Single substitutions in a minibinder against an Allisonella lipoprotein

A tyrosine in one of the target's loops lay against the first helix of the binder, where two glutamates and a leucine gathered around it. The target was the host cell surface-exposed lipoprotein from Allisonella, possibly one domain of it, and the binder was a three-helix minibinder of 86 residues. Every complex described here was modelled, and every outcome was predicted from those models rather than measured.

Target sequence: MKKIYLALGLTAILLLNAGCGGSEGTGGIGGDARPETMQEQALHDDSVSVEYINALINGIEYAENMHMSKHDVYEQLCSPYGENFSEDAAAWAVAHMSDIDWKANALATAKTYRNDMHMSRNEVYEQLTSDSGENFTKEEADYAVAHMDDPDNAENSEGTN

Starting binder sequence: MSEELRKIVEEARELLKEQVKKRVRKGGTPEEVAIGAIMRVKNFLRKELMNLGYSEEEIKRVVAEVIQENIPVLEEALREAEEELS

Co-folded model of the target and the binder:
């Protein structure tokens, strides 16, 4: 057994101790008069089967709460060891997730790798874009690595320092 | 412990094996594969535990315990997947 697998055990422990993005979802509560988005319309569409609506609900939870890529949300929705929806339901669900900011998810994931796992810029980019990694698009990963070292915009009024 | 938690942990173990196999087939290094597979399993566990009403502190503890208990499964899956490619 090579030492690399013991190092992977330490890497796993570090990843478990790292905060995986705040739970402050982007769930803006808006009862205003603006037009509904495609995602909001899909959630209310009585002509869509419950299977497809449930896949959409679960996909939104993964994207908003776990900061997953669009491709990985699709795979998790239809994996027999994940949510086990039909492939058609998973495909329909991700196609209707119009309110998810996928590049923000890439950024949140990049910050975890950068700050909590101390990865280099190149390692973060490869992990984000790789088919064996997080499956973000190159555009999403470009945005993420360009911004991952930026100071957080403090949501607190104490942003004076 | 609970029957539902035991099922979730069993599903997480199978997901881990599936994710390692898929990611090795995509040409990932052992480190890249392990990081990606663990992240996916962590995300699955967090979602399932949130749905069962666990607090954030409980989720962190349970996820850490489950992942740690399954490091040998991860190592075996990596070994097996690399042998299949050789």
């Amino acid at each position: 057994m090579k030492k690399i697998y013991l190092a992977l055990g330490l890497t796993a422990i570090l990843l478990l101790n790292a905060g995986c993005g705040g739970s402050e979802g982007t769930g803006g509560i808006g009862g205003d008069a603006r037009p509904e988005t495609m995602q909001e319309q899909a959630l209310h569409d009585d002509s869509v089967s419950v299977e497809y609506i449930n896949a959409l609900i679960n996909g939104i939870e993964y994207a908003e709460n776990m900061h997953m890529s669009k491709h990985d949300v699709y795979e998790q929705l239809c994996s027999p060891y994940g949510e086990n929806f039909s492939e058609d339901a998973a495909a329909w669900a991700v196609a209707h997730m119009s309110d998810i900011d996928w590049k923000a998810n890439a950024l949140a994931t990049a910050k975890t790798y950068r700050n909590d796992m101390h990865m280099s810029r190149n390692e973060v980019y490869e992990q984000l874009t790789s088919d064996s990694g997080e499956n973000f698009t190159k555009e999403e990963a470009d945005y993420a690595v360009a911004h991952m070292d930026d100071p957080d915009n403090a949501e607190n009024s104490e942003g004076t320092n | 412990m609970s029957e539902e938690l035991r099922k979730i942990v069993e599903e997480a173990r199978e997901l881990l094996k599936e994710q390692v196999k898929k990611r090795v087939r995509k040409g990932g290094t052992p480190e890249e594969v392990a990081i990606g597979a663990i992240m996916r399993v962590k995300n699955f566990l967090r979602k399932e535990l949130m749905n069962l009403g666990y607090s954030e502190e409980e989720i962190k503890r349970v996820v850490a315990e489950v992942i740690q208990e399954n490091i040998p499964v991860l190592e075996e899956a990596l070994r097996e997947a690399e042998e299949e490619l050789s």

That tyrosine was target Y81. The binder's second helix made the broadest contact, passing target M66 and M68 and the acidic E61, D72, E75 and E83, while its third helix lay along the target's hydrophobic N-terminal helix. Each step made one substitution in the reference, meaning the best design so far, and was judged against it.

Step 1 was G28L, in the loop between the binder's first two helices, where the glycine had grazed target S132. The substitution was predicted to weaken binding greatly. No reliable pose emerged, so the leucine's contacts could not be read. Glycine permits backbone angles that other residues resist, and the turn may have needed that freedom or lacked room for a side chain.

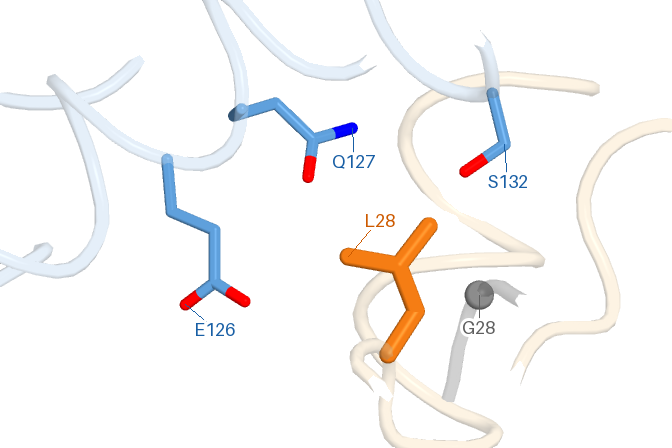
G28L beside target E126, Q127 and S132, with the old residue in gray, the new side chain in orange and the target's residues in blue. Only one of the repeated predictions is pictured each time, with dashes for its possible hydrogen bonds; a bond that most other predictions lack is treated as absent in the text.

Step 2, L15E, replaced the first-helix leucine that rested on target Y81. Predicted binding was sharply reduced, and the binder could not be placed with confidence. A carboxylate is costly to withdraw from water and was probably a poor replacement for a hydrocarbon beside the aromatic ring.

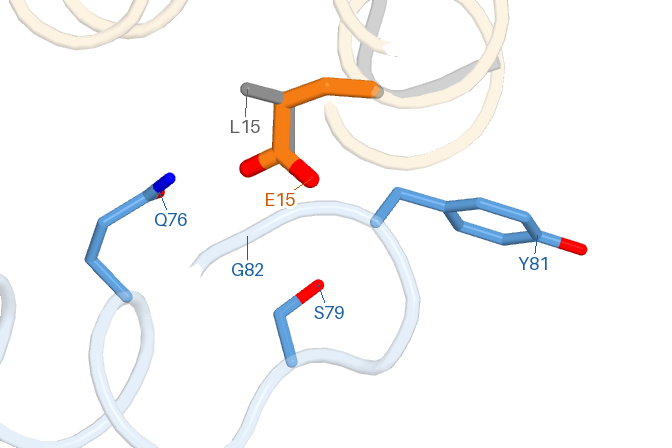
L15E, laid onto the earlier design's pose, with target Q76, S79, Y81 and G82.

In step 3, N43A shortened a second-helix asparagine that lay against target M66 and M68. The modelled interface deteriorated severely, leaving no dependable arrangement of the two chains. Alanine may have been too small to fill the space by the methionines, although a role for the amide itself could not be excluded.

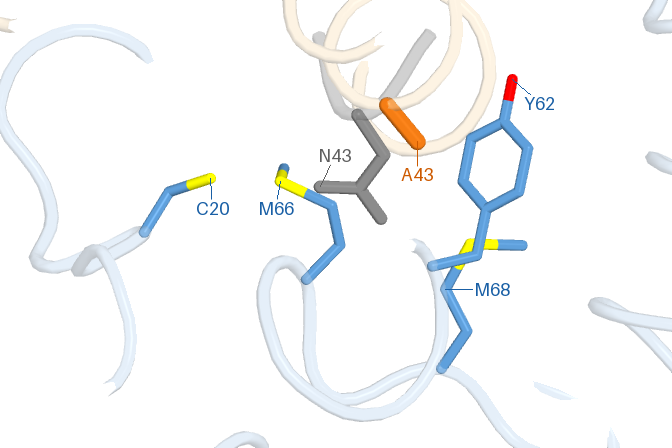
N43A with target C20, Y62, M66 and M68.

Step 4 returned to the binder leucine on target Y81, this time with L15D. The predicted effect was strongly negative, and the pose was again uncertain. Acids of two lengths had now fared alike, which suggested that the cost lay in the added charge or the lost hydrophobic surface, whether at the interface or within the binder's own fold.

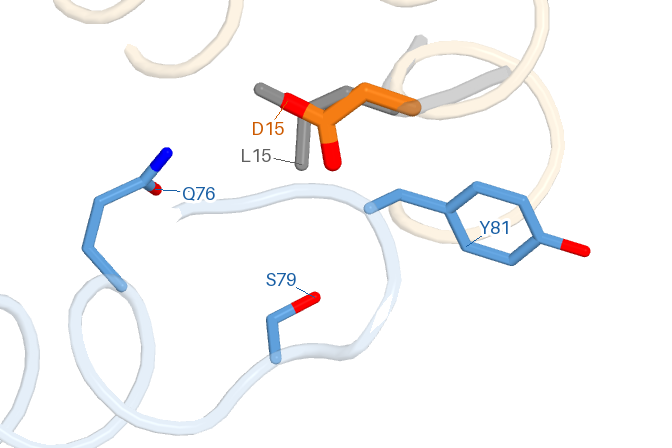
L15D with target Q76, S79 and Y81.

Step 5 made K47L in the second helix. The lysine had lain along target N58, E61 and Y62, hydrogen-bonding to N58 and forming salt bridges with E61 and E83. The variant came out far behind in the prediction, so the starting design remained the reference. There was no trustworthy complex to inspect, but leucine can supply neither a charge nor a side-chain hydrogen bond, and this acidic patch probably required one or both.

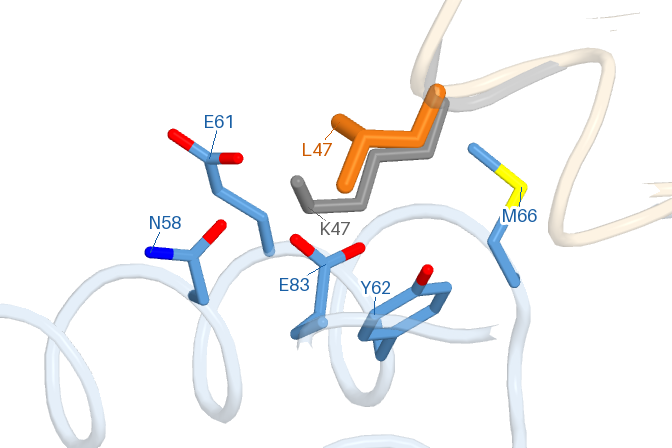
K47L, superimposed on the earlier design's pose, with target N58, E61, Y62, M66 and E83.

Step 6, E11N, changed a first-helix glutamate that had only brushed target Y81. It was predicted to strengthen binding greatly, and the variant became the reference. The asparagine touched Y81 just as lightly. Elsewhere, binder R23 and G28 gained backbone hydrogen bonds to target S132, while binder E32 lost its hydrogen bond to that serine, and binder L15 and A34 lost their packing on target Y81 and L8, respectively. These mixed changes did not explain so large a gain. One possibility, consistent with both acids at binder position 15, was that extra negative charge was unwelcome on this stretch of helix.

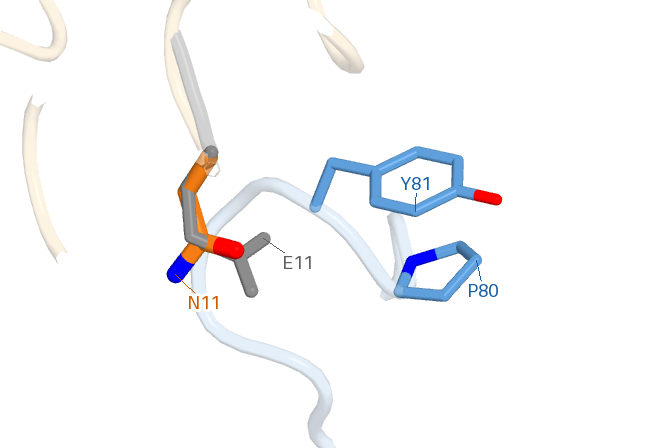
E11N with target P80 and Y81.

Step 7 introduced R40F into the second helix. The arginine had packed against target M68 and D72, formed salt bridges with target D72 and E75, and hydrogen-bonded to Q76. Predicted binding was improved, and the reference now carried E11N/R40F. The phenylalanine lay across target M68, D72, E75 and Q76, with a backbone hydrogen bond to Q76. Binder R23 took up a salt bridge with D72, binder L15 returned to Y81, and binder P30 met target I4. Broader packing by the ring, with another arginine pairing with D72, seems to have outweighed the lost salt bridges.

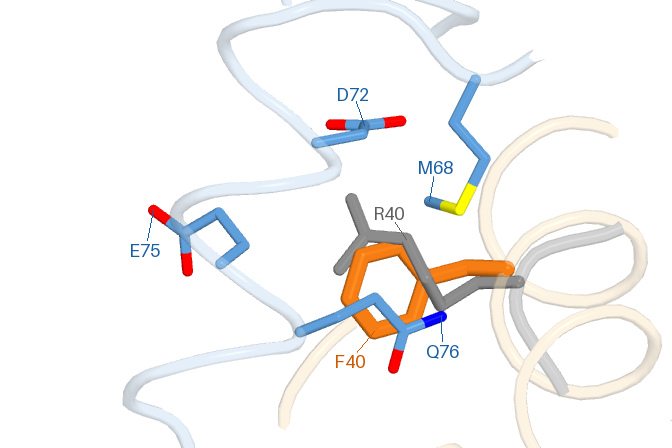
R40F with target M68, D72, E75 and Q76.

In step 8, E48K reversed the charge of a second-helix glutamate that sat close to target E83. The modelled interface improved, and the substitution was carried forward to give E11N/R40F/E48K. The lysine formed a salt bridge with E83, so the likely cause was the exchange of a repulsion for an attraction.

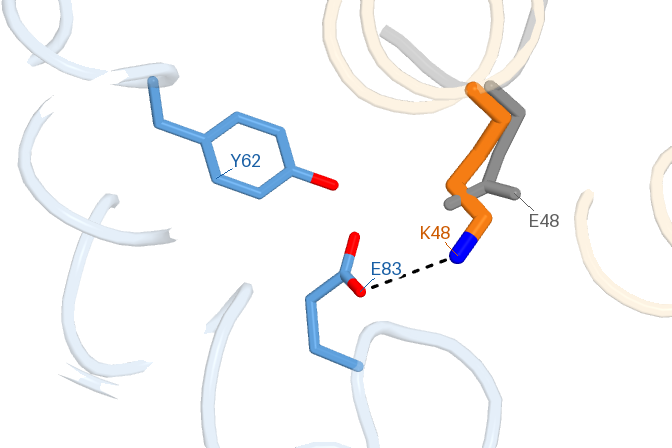
E48K with target Y62 and E83.

Step 9 was Q68F, at a third-helix glutamine in marginal contact with target I13. Predicted binding was essentially unchanged, and the reference stood. The phenylalanine found no lasting partner, while binder I38 and M39 lost their packing on target A12 and Y113, respectively. The ring apparently added little because it never settled against the target.

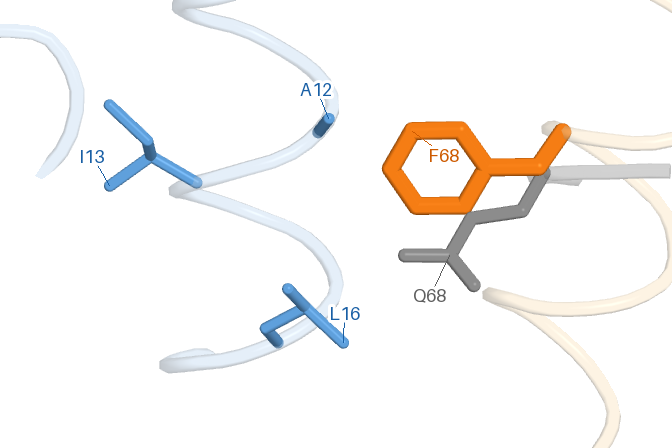
Q68F with target A12, I13 and L16.

Step 10, E75K, altered the binder's third-helix glutamate that leaned on target Y5. The variant came out about level in the prediction and was not retained. The lysine kept Y5 and also reached target L8, and binder I71 gained contact with target A12. With these uncharged neighbours, the sign of the charge probably mattered little.

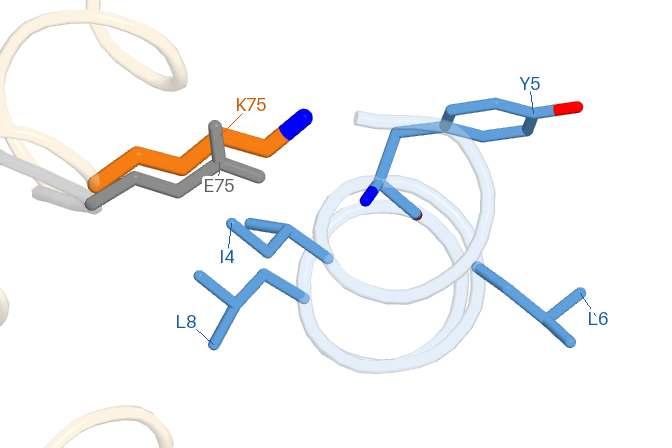
Binder E75K with target I4, Y5, L6 and L8.

One helical turn along, step 11 made L78Y at a leucine that also rested on target Y5. The predicted effect was neutral, and leucine stayed in the reference. The new tyrosine held no consistent contact with the target, which implied that the leucine's packing had contributed little.

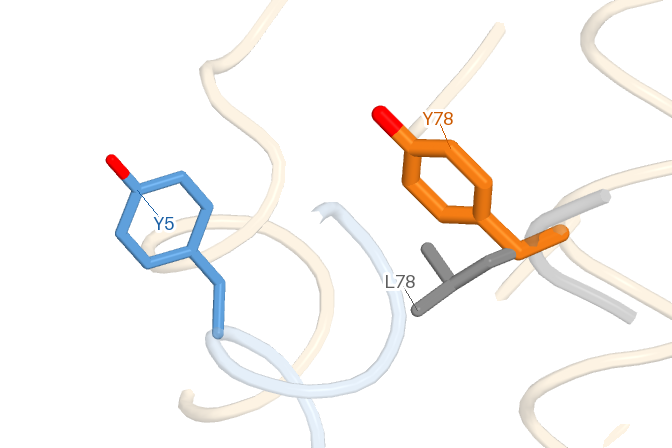
L78Y with target Y5.

Step 12 placed E32I near the start of the second helix. The glutamate had been close to the like charge of target E126, with a hydrogen bond to S130 and a backbone hydrogen bond to Q127. The modelled interface neither improved nor deteriorated appreciably, so the reference was kept. Isoleucine preserved the backbone bond and packed against target E126, Q127 and S132, while binder A64 met target L16. Added packing and relief from repulsion may have roughly balanced the lost bond to S130.

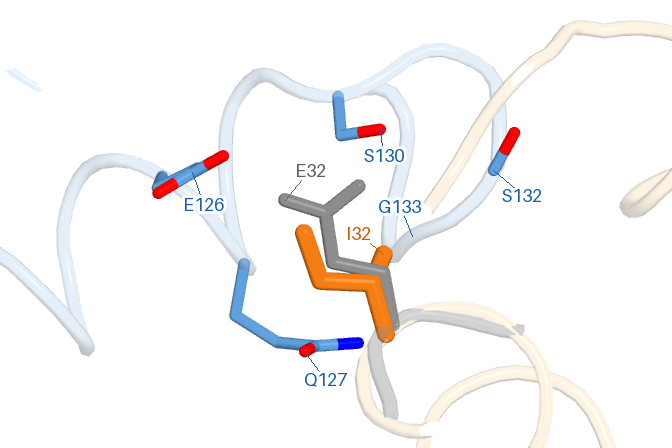
E32I with target E126, Q127, S130, S132 and G133.

Step 13, P30V, replaced the proline at the head of the second helix, which by then only skimmed target L8. Predicted binding stayed about the same, and the substitution was dropped. Valine made no persistent target contact, although binder E75 gained packing on L8. The position appeared to lie at the rim of the interface.

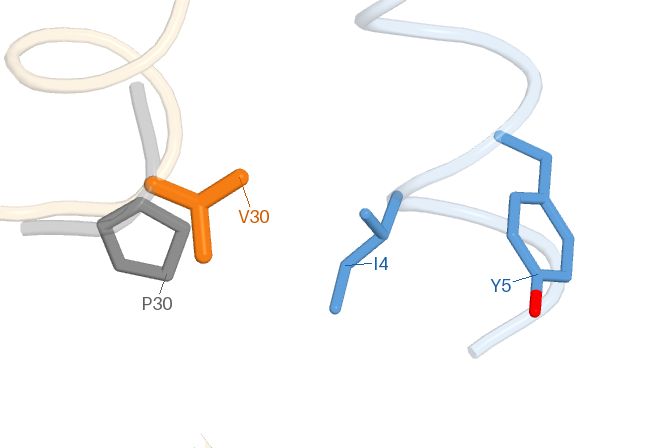
P30V with target I4 and Y5.

In step 14, E31N changed the neighbouring binder glutamate, which lay against target L8. The predicted effect was negligible, leaving the reference in place. The asparagine gave up that packing and just reached target Q127, suggesting that this residue's contact with L8 was dispensable.

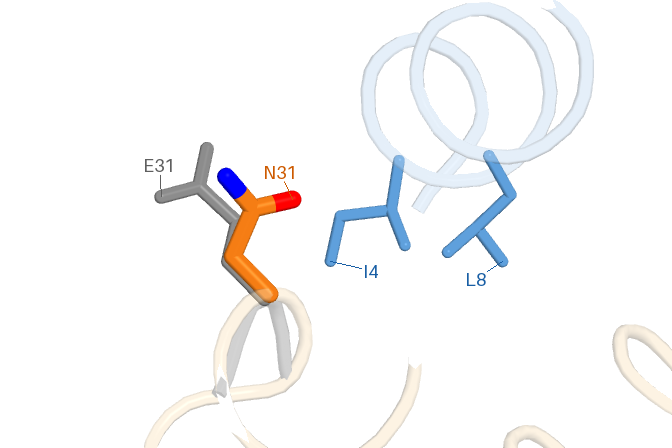
E31N with target I4 and L8.

Step 15 applied P30A to the binder proline and its faint contact with target L8. The variant was roughly even with the reference in the prediction and did not replace it. Alanine settled against target I4 and binder A64 against target L16, while binder K47 lost its packing on target N58. Together with the valine result, this suggested that the proline ring was not required.

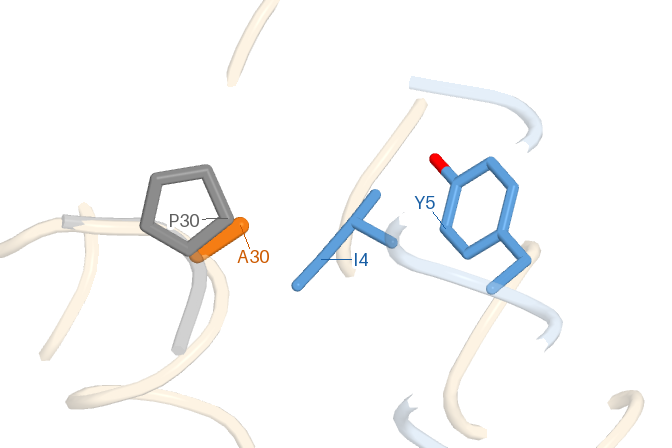
P30A with target I4 and Y5.

Step 16 was E31P, again at the binder glutamate resting on target L8. Predicted binding was effectively unchanged, as was the reference. Proline maintained the contact with L8. It was probably tolerated because the first turn of a helix does not need the backbone NH that proline lacks, and because, as with asparagine, little depended on this side chain.

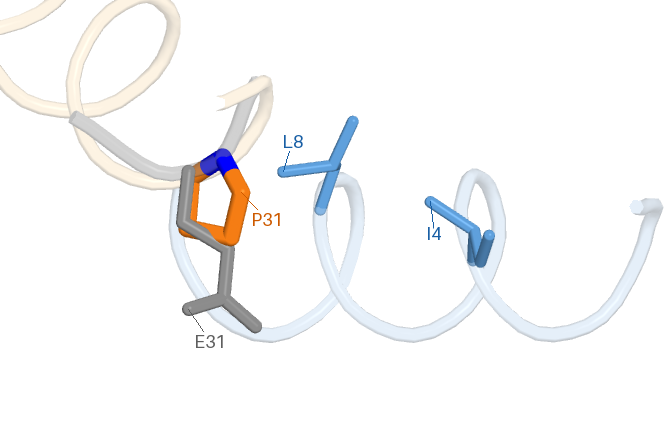
E31P with target I4 and L8.

Step 17, K42M, exchanged a second-helix lysine that packed against target L16. It was predicted neither to strengthen nor to weaken binding noticeably, and was not adopted. Methionine spread over target A12, L15 and L16, but binder I38 lost its contact with A12. Packing on this hydrophobic helix may simply have been redistributed.

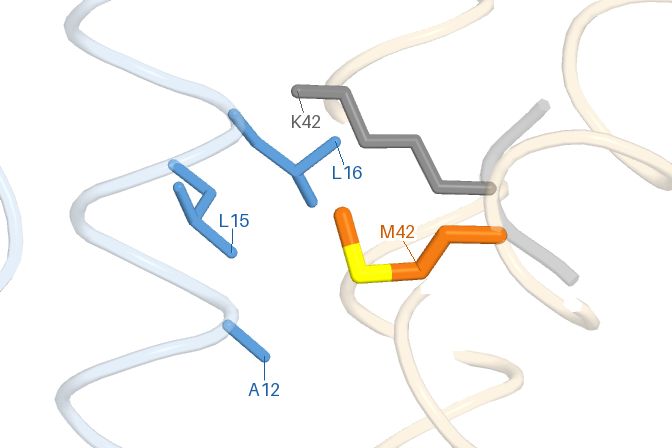
K42M with target A12, L15 and L16.

The best design overall was E11N/R40F/E48K, which came out far ahead of the starting design in the prediction and had a confidently modelled interface.

Final binder sequence: MSEELRKIVENARELLKEQVKKRVRKGGTPEEVAIGAIMFVKNFLRKKLMNLGYSEEEIKRVVAEVIQENIPVLEEALREAEEELS

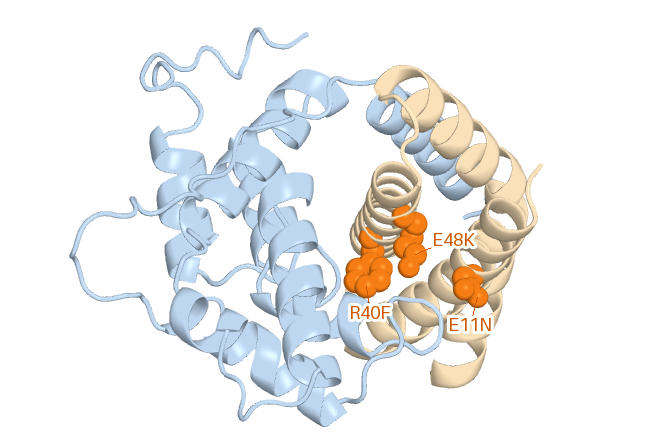
The whole final complex, with the target in pale blue, the binder in pale orange and the side chains changed by E11N/R40F/E48K as orange spheres.

Taken together, the predictions favored a binder anchored by its second helix. They preferred phenylalanine to arginine at position 40, over target M68, D72, E75 and Q76, and asparagine to alanine at position 43, beside target M66 and M68. Lysines were favored at binder positions 47 and 48, the first pairing with target E61 and both with E83. Around target Y81, the models favored leucine at binder position 15 and a neutral asparagine at position 11, and near target S132 they favored glycine at binder position 28.

The choices to avoid, on the same predicted evidence, were glutamate at binder positions 11 and 48, either acid at 15, leucine at 28 or 47, and truncation to alanine at 43. Binder positions 30, 31, 32, 42, 68, 75 and 78 accepted the substitutions tried without clear gain or loss. Most of these faced the target's N-terminal helix, where added hydrophobic surface brought no predicted advantage.